User: This site mixes greasy patches with charges of both signs, so a binder must bury the first while pairing the second. The target is a YgiT-type zinc finger domain-containing protein from Bacteroidota, and the binder is a minibinder of 89 residues. The structures and the binding outcomes discussed here are all computed predictions, and none of them has been measured in an experiment.

Target sequence: MKEELEINADDLAMIMGKKYDQINEIIDSCFCAHCTDRRTSIVNYKLYLNRLDDVILKGRCAKCNTPVNRYIETGENNEMACVAQHIRMIIKKYRKIKA

Starting binder, our first reference: GLEGLEVIYAVTVVSMRTGEEYVIQLYVDRETDRPYIFFATLDYGKPTSNLSEMPEAHRNRIRLLIREIEDELEEALEEYLEERAARQQ

Backbone model:
């Protein structure tokens, strides 16, 4: 079973800390399977935290609108993984209370 | 080689431990419709189907990520095959 938790941009900024300064470079350095030059920016994306404490952007190619995923291995950084785990706990508790 | 293969899905990955990037790509043989998974680093450009040719730092993460994206790989292949079948009408 795939466990992906939708997060927002503030969550990502918290997870990445100082590395969030790189986010625009990351967004602009995506591989597109369908574009001739294979390079694109991801647009109209949503953010997800997976069970590895990694962040996934799921969106569209800015050039041809085909689905594109961008993956940030935040779970491999101990400080980032710790923040991701806290965010997961807060979101699950908050969503359970609201339901 | 990549002769006769078409890339139909890719995910671009950056490590927050090392800052290094890699791509996992799904190719399909246009004649047989068989899928193949390839790997590349962005700095060196040439895809390989042999995981042992990727840097050691990426190998374990690539194995884990393939399991995480299995559904996306299957969906990409299904969409390709449906689109191809529609063109043959």
């Amino acid at each position: 079973m795939k466990e992906e938790l939708e997060i927002n941009a503030d969550d990502l900024a918290m997870i990445m800390g100082k590395k969030y300064d790189q986010i625009n470079e990351i967004i602009d350095s995506c591989f597109c399977a369908h574009c001739t030059d294979r390079r694109t920016s991801i647009v109209n994306y949503k953010l997800y935290l997976n069970r590895l404490d990694d962040v996934i952007l799921k969106g569209r190619c800015a050039k041809c609108n085909t689905p594109v995923n961008r993956y940030i291995e935040t779970g491999e950084n101990n400080e980032m993984a710790c923040v991701a785990q806290h965010i997961r706990m807060i979101i699950k508790k908050y969503r359970k209370i609201k339901a | 080689g990549l002769e006769g293969l078409e890339v139909i899905y890719a995910v671009t990955v950056v490590s927050m431990r090392t800052g290094e990037e890699y791509v996992i790509q799904l190719y399909v043989d246009r004649e047989t419709d068989r899928p193949y998974i390839f790997f590349a680093t962005l700095d060196y450009g040439k895809p390989t189907s042999n995981l042992s040719e990727m840097p050691e730092a990426h190998r374990n993460r690539i194995r884990l990520l393939i399991r995480e994206i299995e559904d996306e790989l299957e969906e990409a292949l299904e969409e390709y095959l449906e689109e191809r079948a529609a063109r043959q009408q």

Take a double mutant first: valine 7 to alanine in the binder's first strand, and methionine 16 to leucine in the loop just after it. How does it fare?

Model: It ranks worse than the reference. In the reference, binder Val7 rests on the target's Ala33, and Ala7 loses that contact. Binder Met16 lies among the target's Lys19, Ile72, Glu73, Thr74 and Met80, with backbone hydrogen bonds to Glu73 and Asn77. Leu16 still touches Lys19, Ile72 and Met80 but trades those two bonds for one to Lys19. Both side chains shrink or change shape, so poorer filling is a plausible cause, though the pair can't be split. The reference stands.

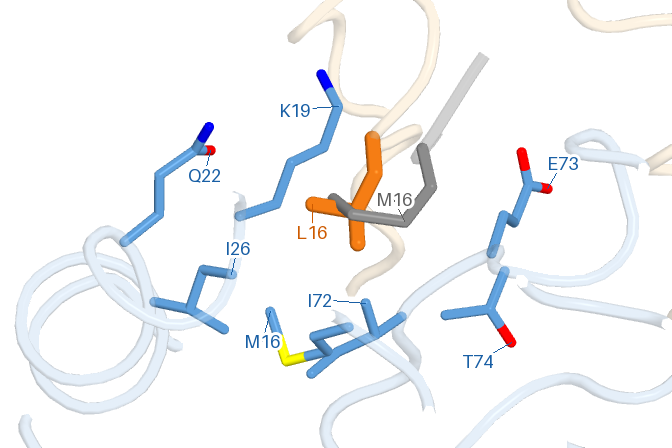
Methionine 16 to leucine, old side chain gray and new one orange, with the target's Met16, Lys19, Ile72, Glu73 and Thr74 among the residues in blue. Here and below, any dashes link polar atoms that lie close in one sampled model; the text follows the consensus of the predictions, so the two can differ.

User: Next, valine 14 to isoleucine in strand 1, together with glutamine 25 to leucine in strand 2?

Model: Predicted binding is essentially unchanged. Val14 sits against the target's Ile26, Arg70 and Ile72, while its backbone pairs with Tyr71 and Glu73. Ile14 keeps all of that. Residue 25 lies on the target's Phe31 as either glutamine or leucine. Both changes preserve the contacts, which probably explains the level result. The reference stays as it was.

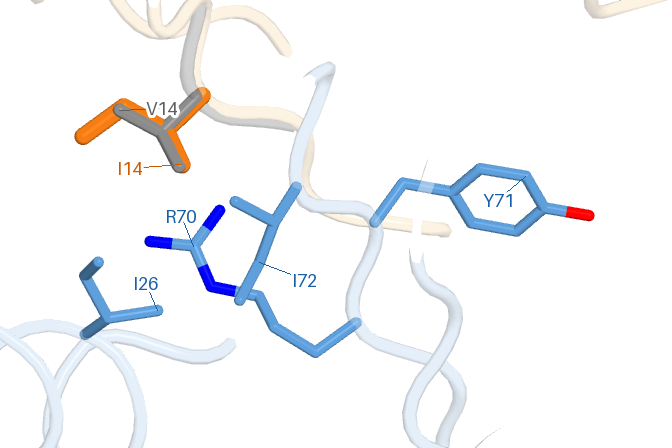
Valine 14 to isoleucine, beside the target's Ile26, Arg70, Tyr71 and Ile72.

User: What about methionine 16 to valine with arginine 61 to alanine, the latter on the binder's helix?

Model: Computed binding goes down sharply. Val16 still meets the target's Glu73, Thr74 and Met80, but loses Lys19, Ile72 and the backbone bonds to Glu73 and Asn77. Arg61 had formed salt bridges with the target's Asp54, Glu73 and Glu76; Ala61 only grazes Glu76. The lost positive charge likely matters, but this mutant cannot separate it from the shorter side chain at 16. Neither change is kept.

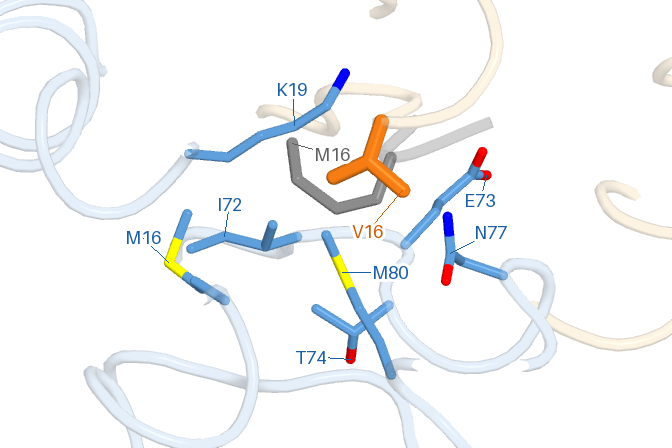
Methionine 16 to valine, with the target's Lys19, Ile72, Glu73, Thr74, Asn77 and Met80 among the residues drawn.

User: Now threonine 12 to serine in strand 1, plus leucine 65 to isoleucine on the helix?

Model: This mutant ranks better and becomes the reference, so Ser12 and Ile65 are both carried forward. Ser12 keeps the side-chain hydrogen bond to the backbone of the target's Phe31, as well as the backbone bonds to Arg70 and Tyr71, and now also touches Phe31 more closely. Ile65 stays on the target's Tyr71, as Leu65 did. Contacts this similar do not really explain the gain, nor do they show which change earns it.

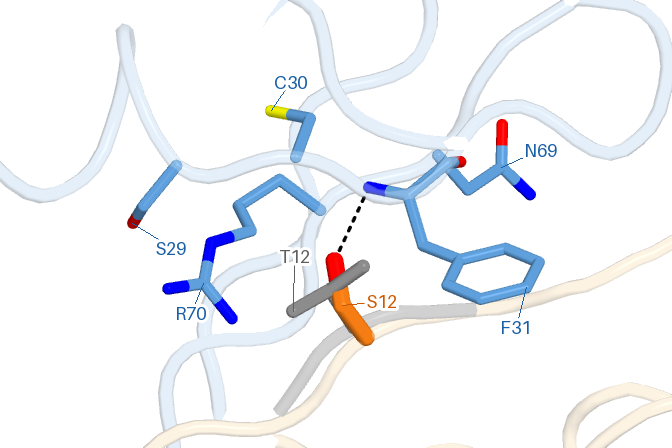
Threonine 12 to serine, near the target's Ser29, Cys30, Phe31, Asn69 and Arg70.

User: On that new reference, try valine 14 to isoleucine alone?

Model: It makes no real difference to predicted binding. Ile14 again covers the target's Ile26, Arg70 and Ile72, and the strand pairing with Tyr71 and Glu73 holds. The extra carbon reaches no new residue, which may be why it adds nothing. Val14 remains.

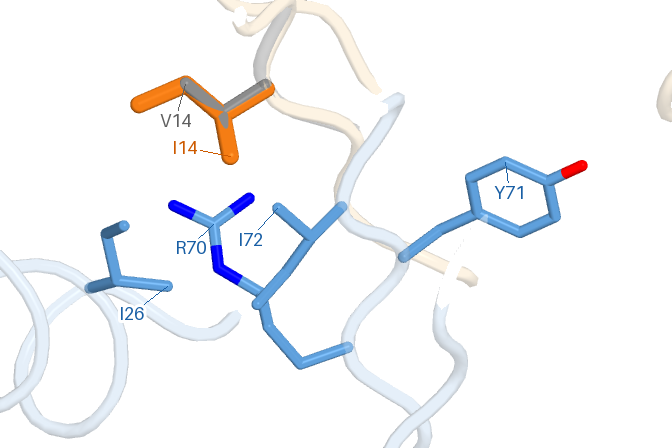
Valine 14 to isoleucine in the updated reference, with the target's Ile26, Arg70, Tyr71 and Ile72.

User: And serine 12 to aspartate, with leucine 42 to phenylalanine in a loop?

Model: Computed binding stays about level. Asp12 keeps the bonds to the target's Phe31, Arg70 and Tyr71, and adds a salt bridge with Arg70 and backbone pairing with Asn69. Elsewhere, binder Tyr9 loses its hydrogen bond to Asn69, and Met16 its backbone bonds to Glu73 and Asn77. Gains and losses may cancel. Residue 42 sits at the margin in both forms. The reference keeps Ser12 and Leu42.

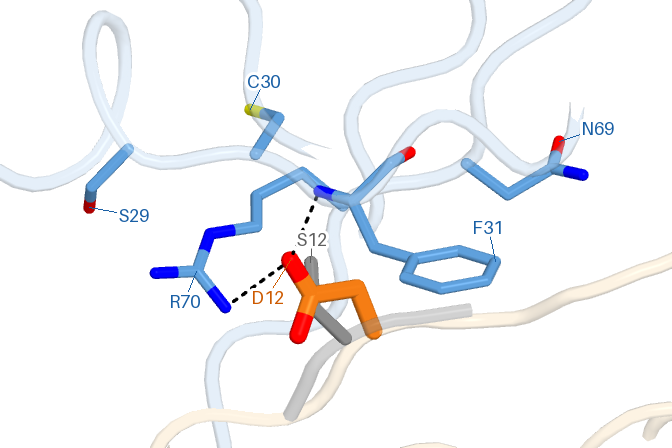
Serine 12 to aspartate, near the target's Ser29, Cys30, Phe31, Asn69 and Arg70.

User: Glutamate 21 to serine, in strand 2?

Model: This change is expected to help, and Ser21 joins the reference. That is surprising on charge alone: Glu21 had a salt bridge with the target's Arg70, and Ser21 has only a hydrogen bond to it. Nearby, binder Ser15 gains a hydrogen bond to the target's Glu76, and the Met16 backbone moves from Glu73 and Asn77 to Glu76, while Arg61 loses its salt bridge with Glu76. This mixed picture does not account for the improvement.

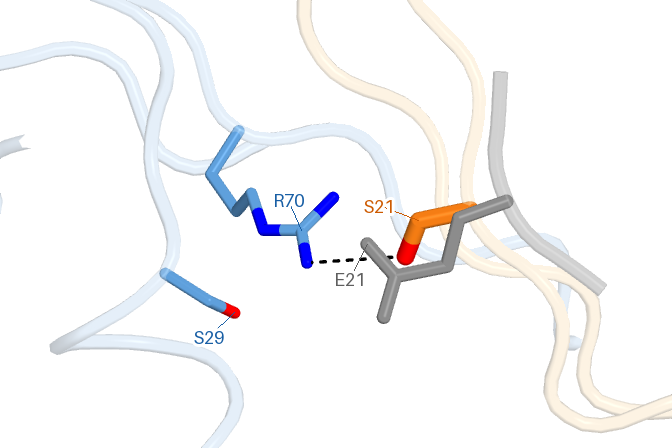
Glutamate 21 to serine, with the target's Ser29 and Arg70.

User: Then tyrosine 22 to phenylalanine in strand 2, along with tyrosine 44 to histidine in a loop?

Model: The double mutant is predicted to impair binding. Tyr22 makes a hydrogen bond to the target's Glu73; Phe22, lacking the hydroxyl, merely brushes that residue. Tyr44 lies against the target's Phe31, and His44 has no lasting contact. Losing a polar partner and an aromatic one would fit the drop, but their shares are unknown. Both tyrosines stay.

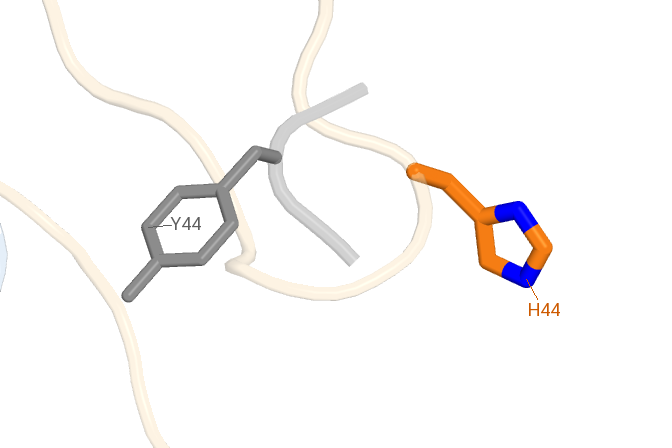
Tyrosine 44 to histidine, with the earlier binder laid onto the new pose and no target residue close enough to be drawn.

User: Valine 14 to isoleucine again, now with glutamate 72 to aspartate on the helix?

Model: Predicted binding hardly shifts. Ile14 repeats the contacts of Val14. Glu72 has salt bridges with the target's Lys2 and Lys58, and the shorter Asp72 keeps only the one with Lys58. Both acids also sit near the target's Glu4, a like charge. Keeping the negative charge near Lys58 may be enough here. The reference does not change.

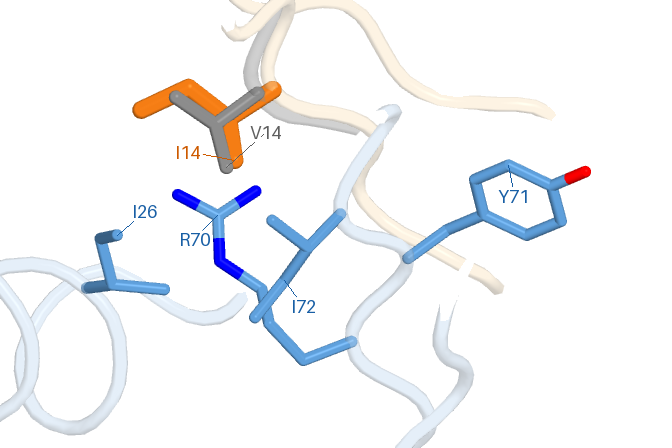
Valine 14 to isoleucine from the mutant that also carries aspartate 72, with the target's Ile26, Arg70, Tyr71 and Ile72.

User: What if valine 7 becomes leucine, with valine 14 to isoleucine alongside?

Model: The mutant ranks about even with the reference. Leu7 reaches the target's Phe31 and Arg38 as well as Ala33, the only one Val7 touches. Against that, the Ser12 backbone loses its pairing with Asn69, and binder Val11 its contact with Tyr71. The wider reach of the larger side chain may be offset by those losses. Val7 and Val14 are retained.

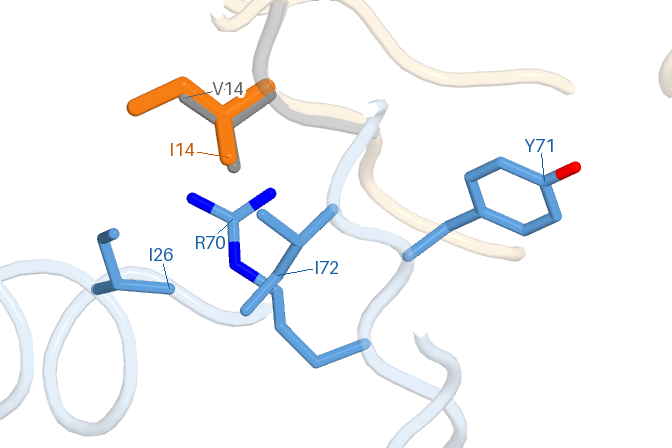
Valine 14 to isoleucine from the mutant that also carries leucine 7, with the target's Ile26, Arg70, Tyr71 and Ile72.

User: Methionine 16 to lysine, on its own?

Model: It ranks worse. Met16 now touches the target's own Met16 as well as Ile72, Glu73, Thr74 and Met80. Lys16 picks up a hydrogen bond to the target's Gln22 and keeps Ile72, Glu73 and Met80, but loses Met16 and Thr74. A charged chain is probably costly to bury beside so much greasy surface, even with Glu73 close by. The binder's Met16 stays.

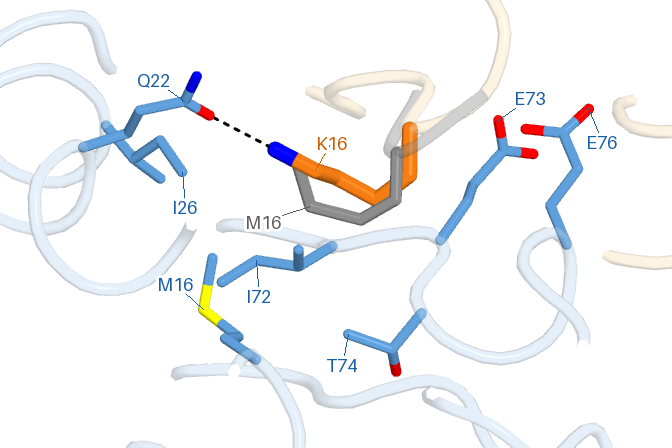
Methionine 16 to lysine, with the target's Met16, Gln22, Ile72, Glu73, Thr74 and Glu76 among the residues drawn.

User: Leucine 64 to valine, on the helix?

Model: Computed binding falls by a large margin. Yet residue 64 scarcely meets the target in either form, with only a fleeting touch on Leu52. The backbone bonds from binder Met16 and Arg17 to the target's Glu76 disappear, although neither residue was changed. The smaller valine may loosen the binder's own packing, but the contacts cannot confirm that. Leu64 is kept.

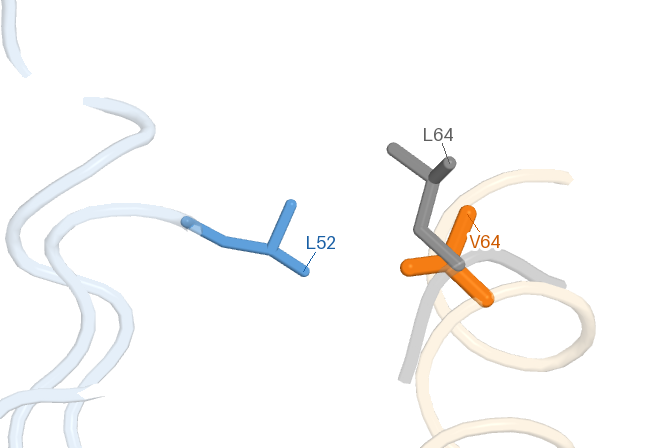
Leucine 64 to valine, with the target's Leu52.

User: Arginine 61 to lysine?

Model: Predicted binding is much the same. In the current reference Arg61 has salt bridges with the target's Asp54 and Glu73. Lys61 holds Asp54, swaps Glu73 for Glu76, and still lies along both glutamates. The retained positive charge likely explains why little changes. Arg61 remains in the reference.

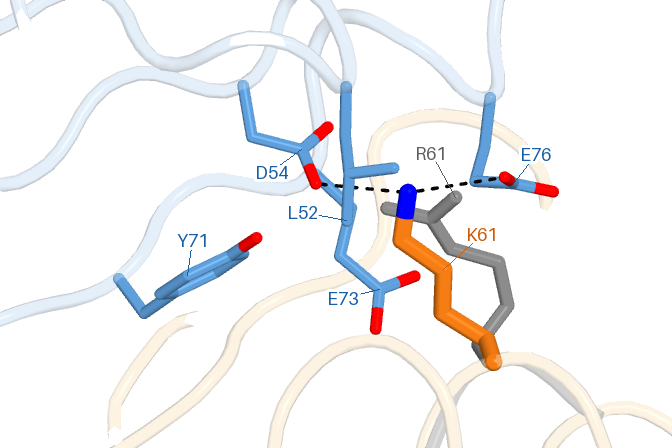
Arginine 61 to lysine, with the target's Leu52, Asp54, Tyr71, Glu73 and Glu76.

User: Alanine 10 to methionine in strand 1, with glutamate 68 to aspartate on the helix?

Model: This pair is expected to hurt. Met10 keeps Ala10's contact with the target's Phe31 and adds Ala33. Asp68 gains hydrogen bonds to Asn50 and Tyr71, but loses Glu68's salt bridge with Arg51 and its contact with Leu52, and comes near the like-charged Glu4. The shorter acid's lost charge pairing is a possible cause, though Met10 could share the blame. Neither is adopted.

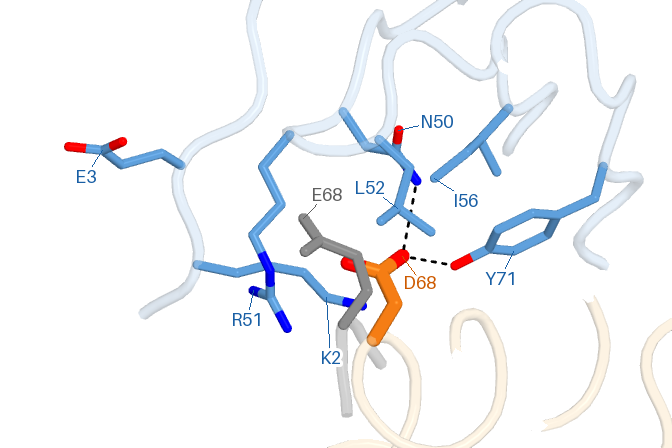
Glutamate 68 to aspartate, with the target's Lys2, Asn50, Arg51, Leu52 and Tyr71 among the residues drawn.

User: Glutamine 25 to leucine by itself?

Model: There is no clear change in predicted binding. Leu25 lies on the target's Phe31 just as Gln25 does, and the only other difference is a new contact between binder Tyr9 and the target's Asn69. Either side chain seems able to cover the ring. Gln25 stays.

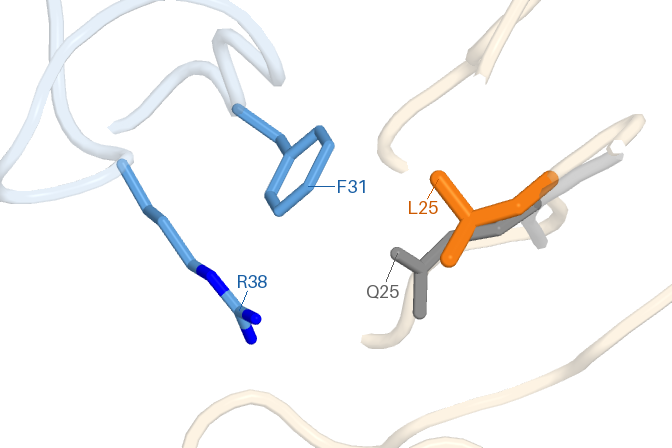
Glutamine 25 to leucine, with the target's Phe31 and Arg38.

User: And arginine 61 to asparagine?

Model: The mutant ranks worse. Asn61 still touches the target's Glu73 and Glu76 and forms a hydrogen bond to Glu76, but the salt bridges with Asp54 and Glu73 are gone. Asparagine has no charge to offer these acids, which probably explains the loss. Arg61 stays.

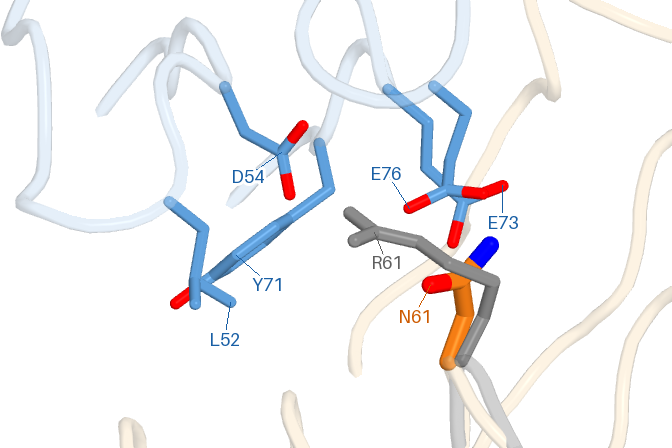
Arginine 61 to asparagine, with the target's Leu52, Asp54, Tyr71, Glu73 and Glu76.

User: Which sequence is the best overall, and how does it compare with the start?

Model: It is the reference with three changes: threonine 12 to serine, glutamate 21 to serine and leucine 65 to isoleucine. It ranks far better than the starting binder, and its modelled interface is a confident one, though whether it binds in reality is unknown.

Best binder: GLEGLEVIYAVSVVSMRTGESYVIQLYVDRETDRPYIFFATLDYGKPTSNLSEMPEAHRNRIRLIIREIEDELEEALEEYLEERAARQQ

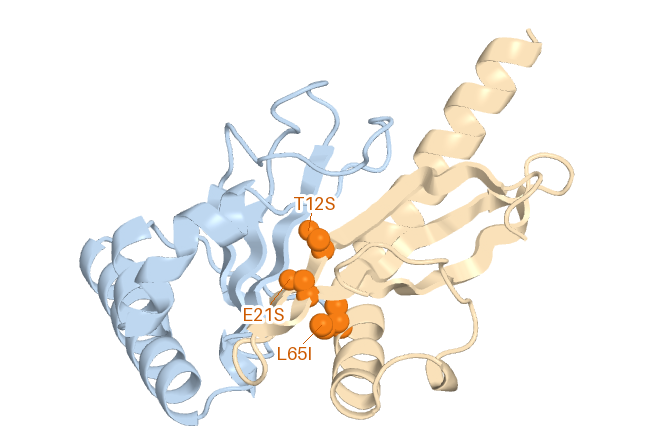
The whole complex, target pale blue and binder pale orange, with the side chains that differ from the start shown as orange spheres.

User: So what does this target want from a binder?

Model: The predictions favor a first strand that pairs with the target's Asn69 to Glu73 stretch, with a compact greasy residue at 14, where valine and isoleucine do equally well. Position 16 favors methionine: lysine alone ranks worse, while leucine and valine appear only in losing pairs.

Position 61 wants a positive charge facing the target's Asp54, Glu73 and Glu76. Arginine and lysine come out about equal, asparagine is worse, and alanine was tested only alongside valine 16. Acids at 68 and 72 face the target's Arg51, Lys2 and Lys58. Glutamate is the safer choice at 68, though the evidence against aspartate comes from a pair; at 72 aspartate seems tolerated.

Around the target's Phe31, glutamine or leucine serves at 25. Tyrosines 22 and 44 are worth keeping, although they were only changed together. Serine is favored over glutamate at 21, for reasons the contacts do not reveal. Serine 12 and isoleucine 65 helped as a pair, so their separate value is open.

What the predictions advise against is lysine at 16, a neutral residue at 61, and trimming leucine 64, which matters despite hardly touching the target.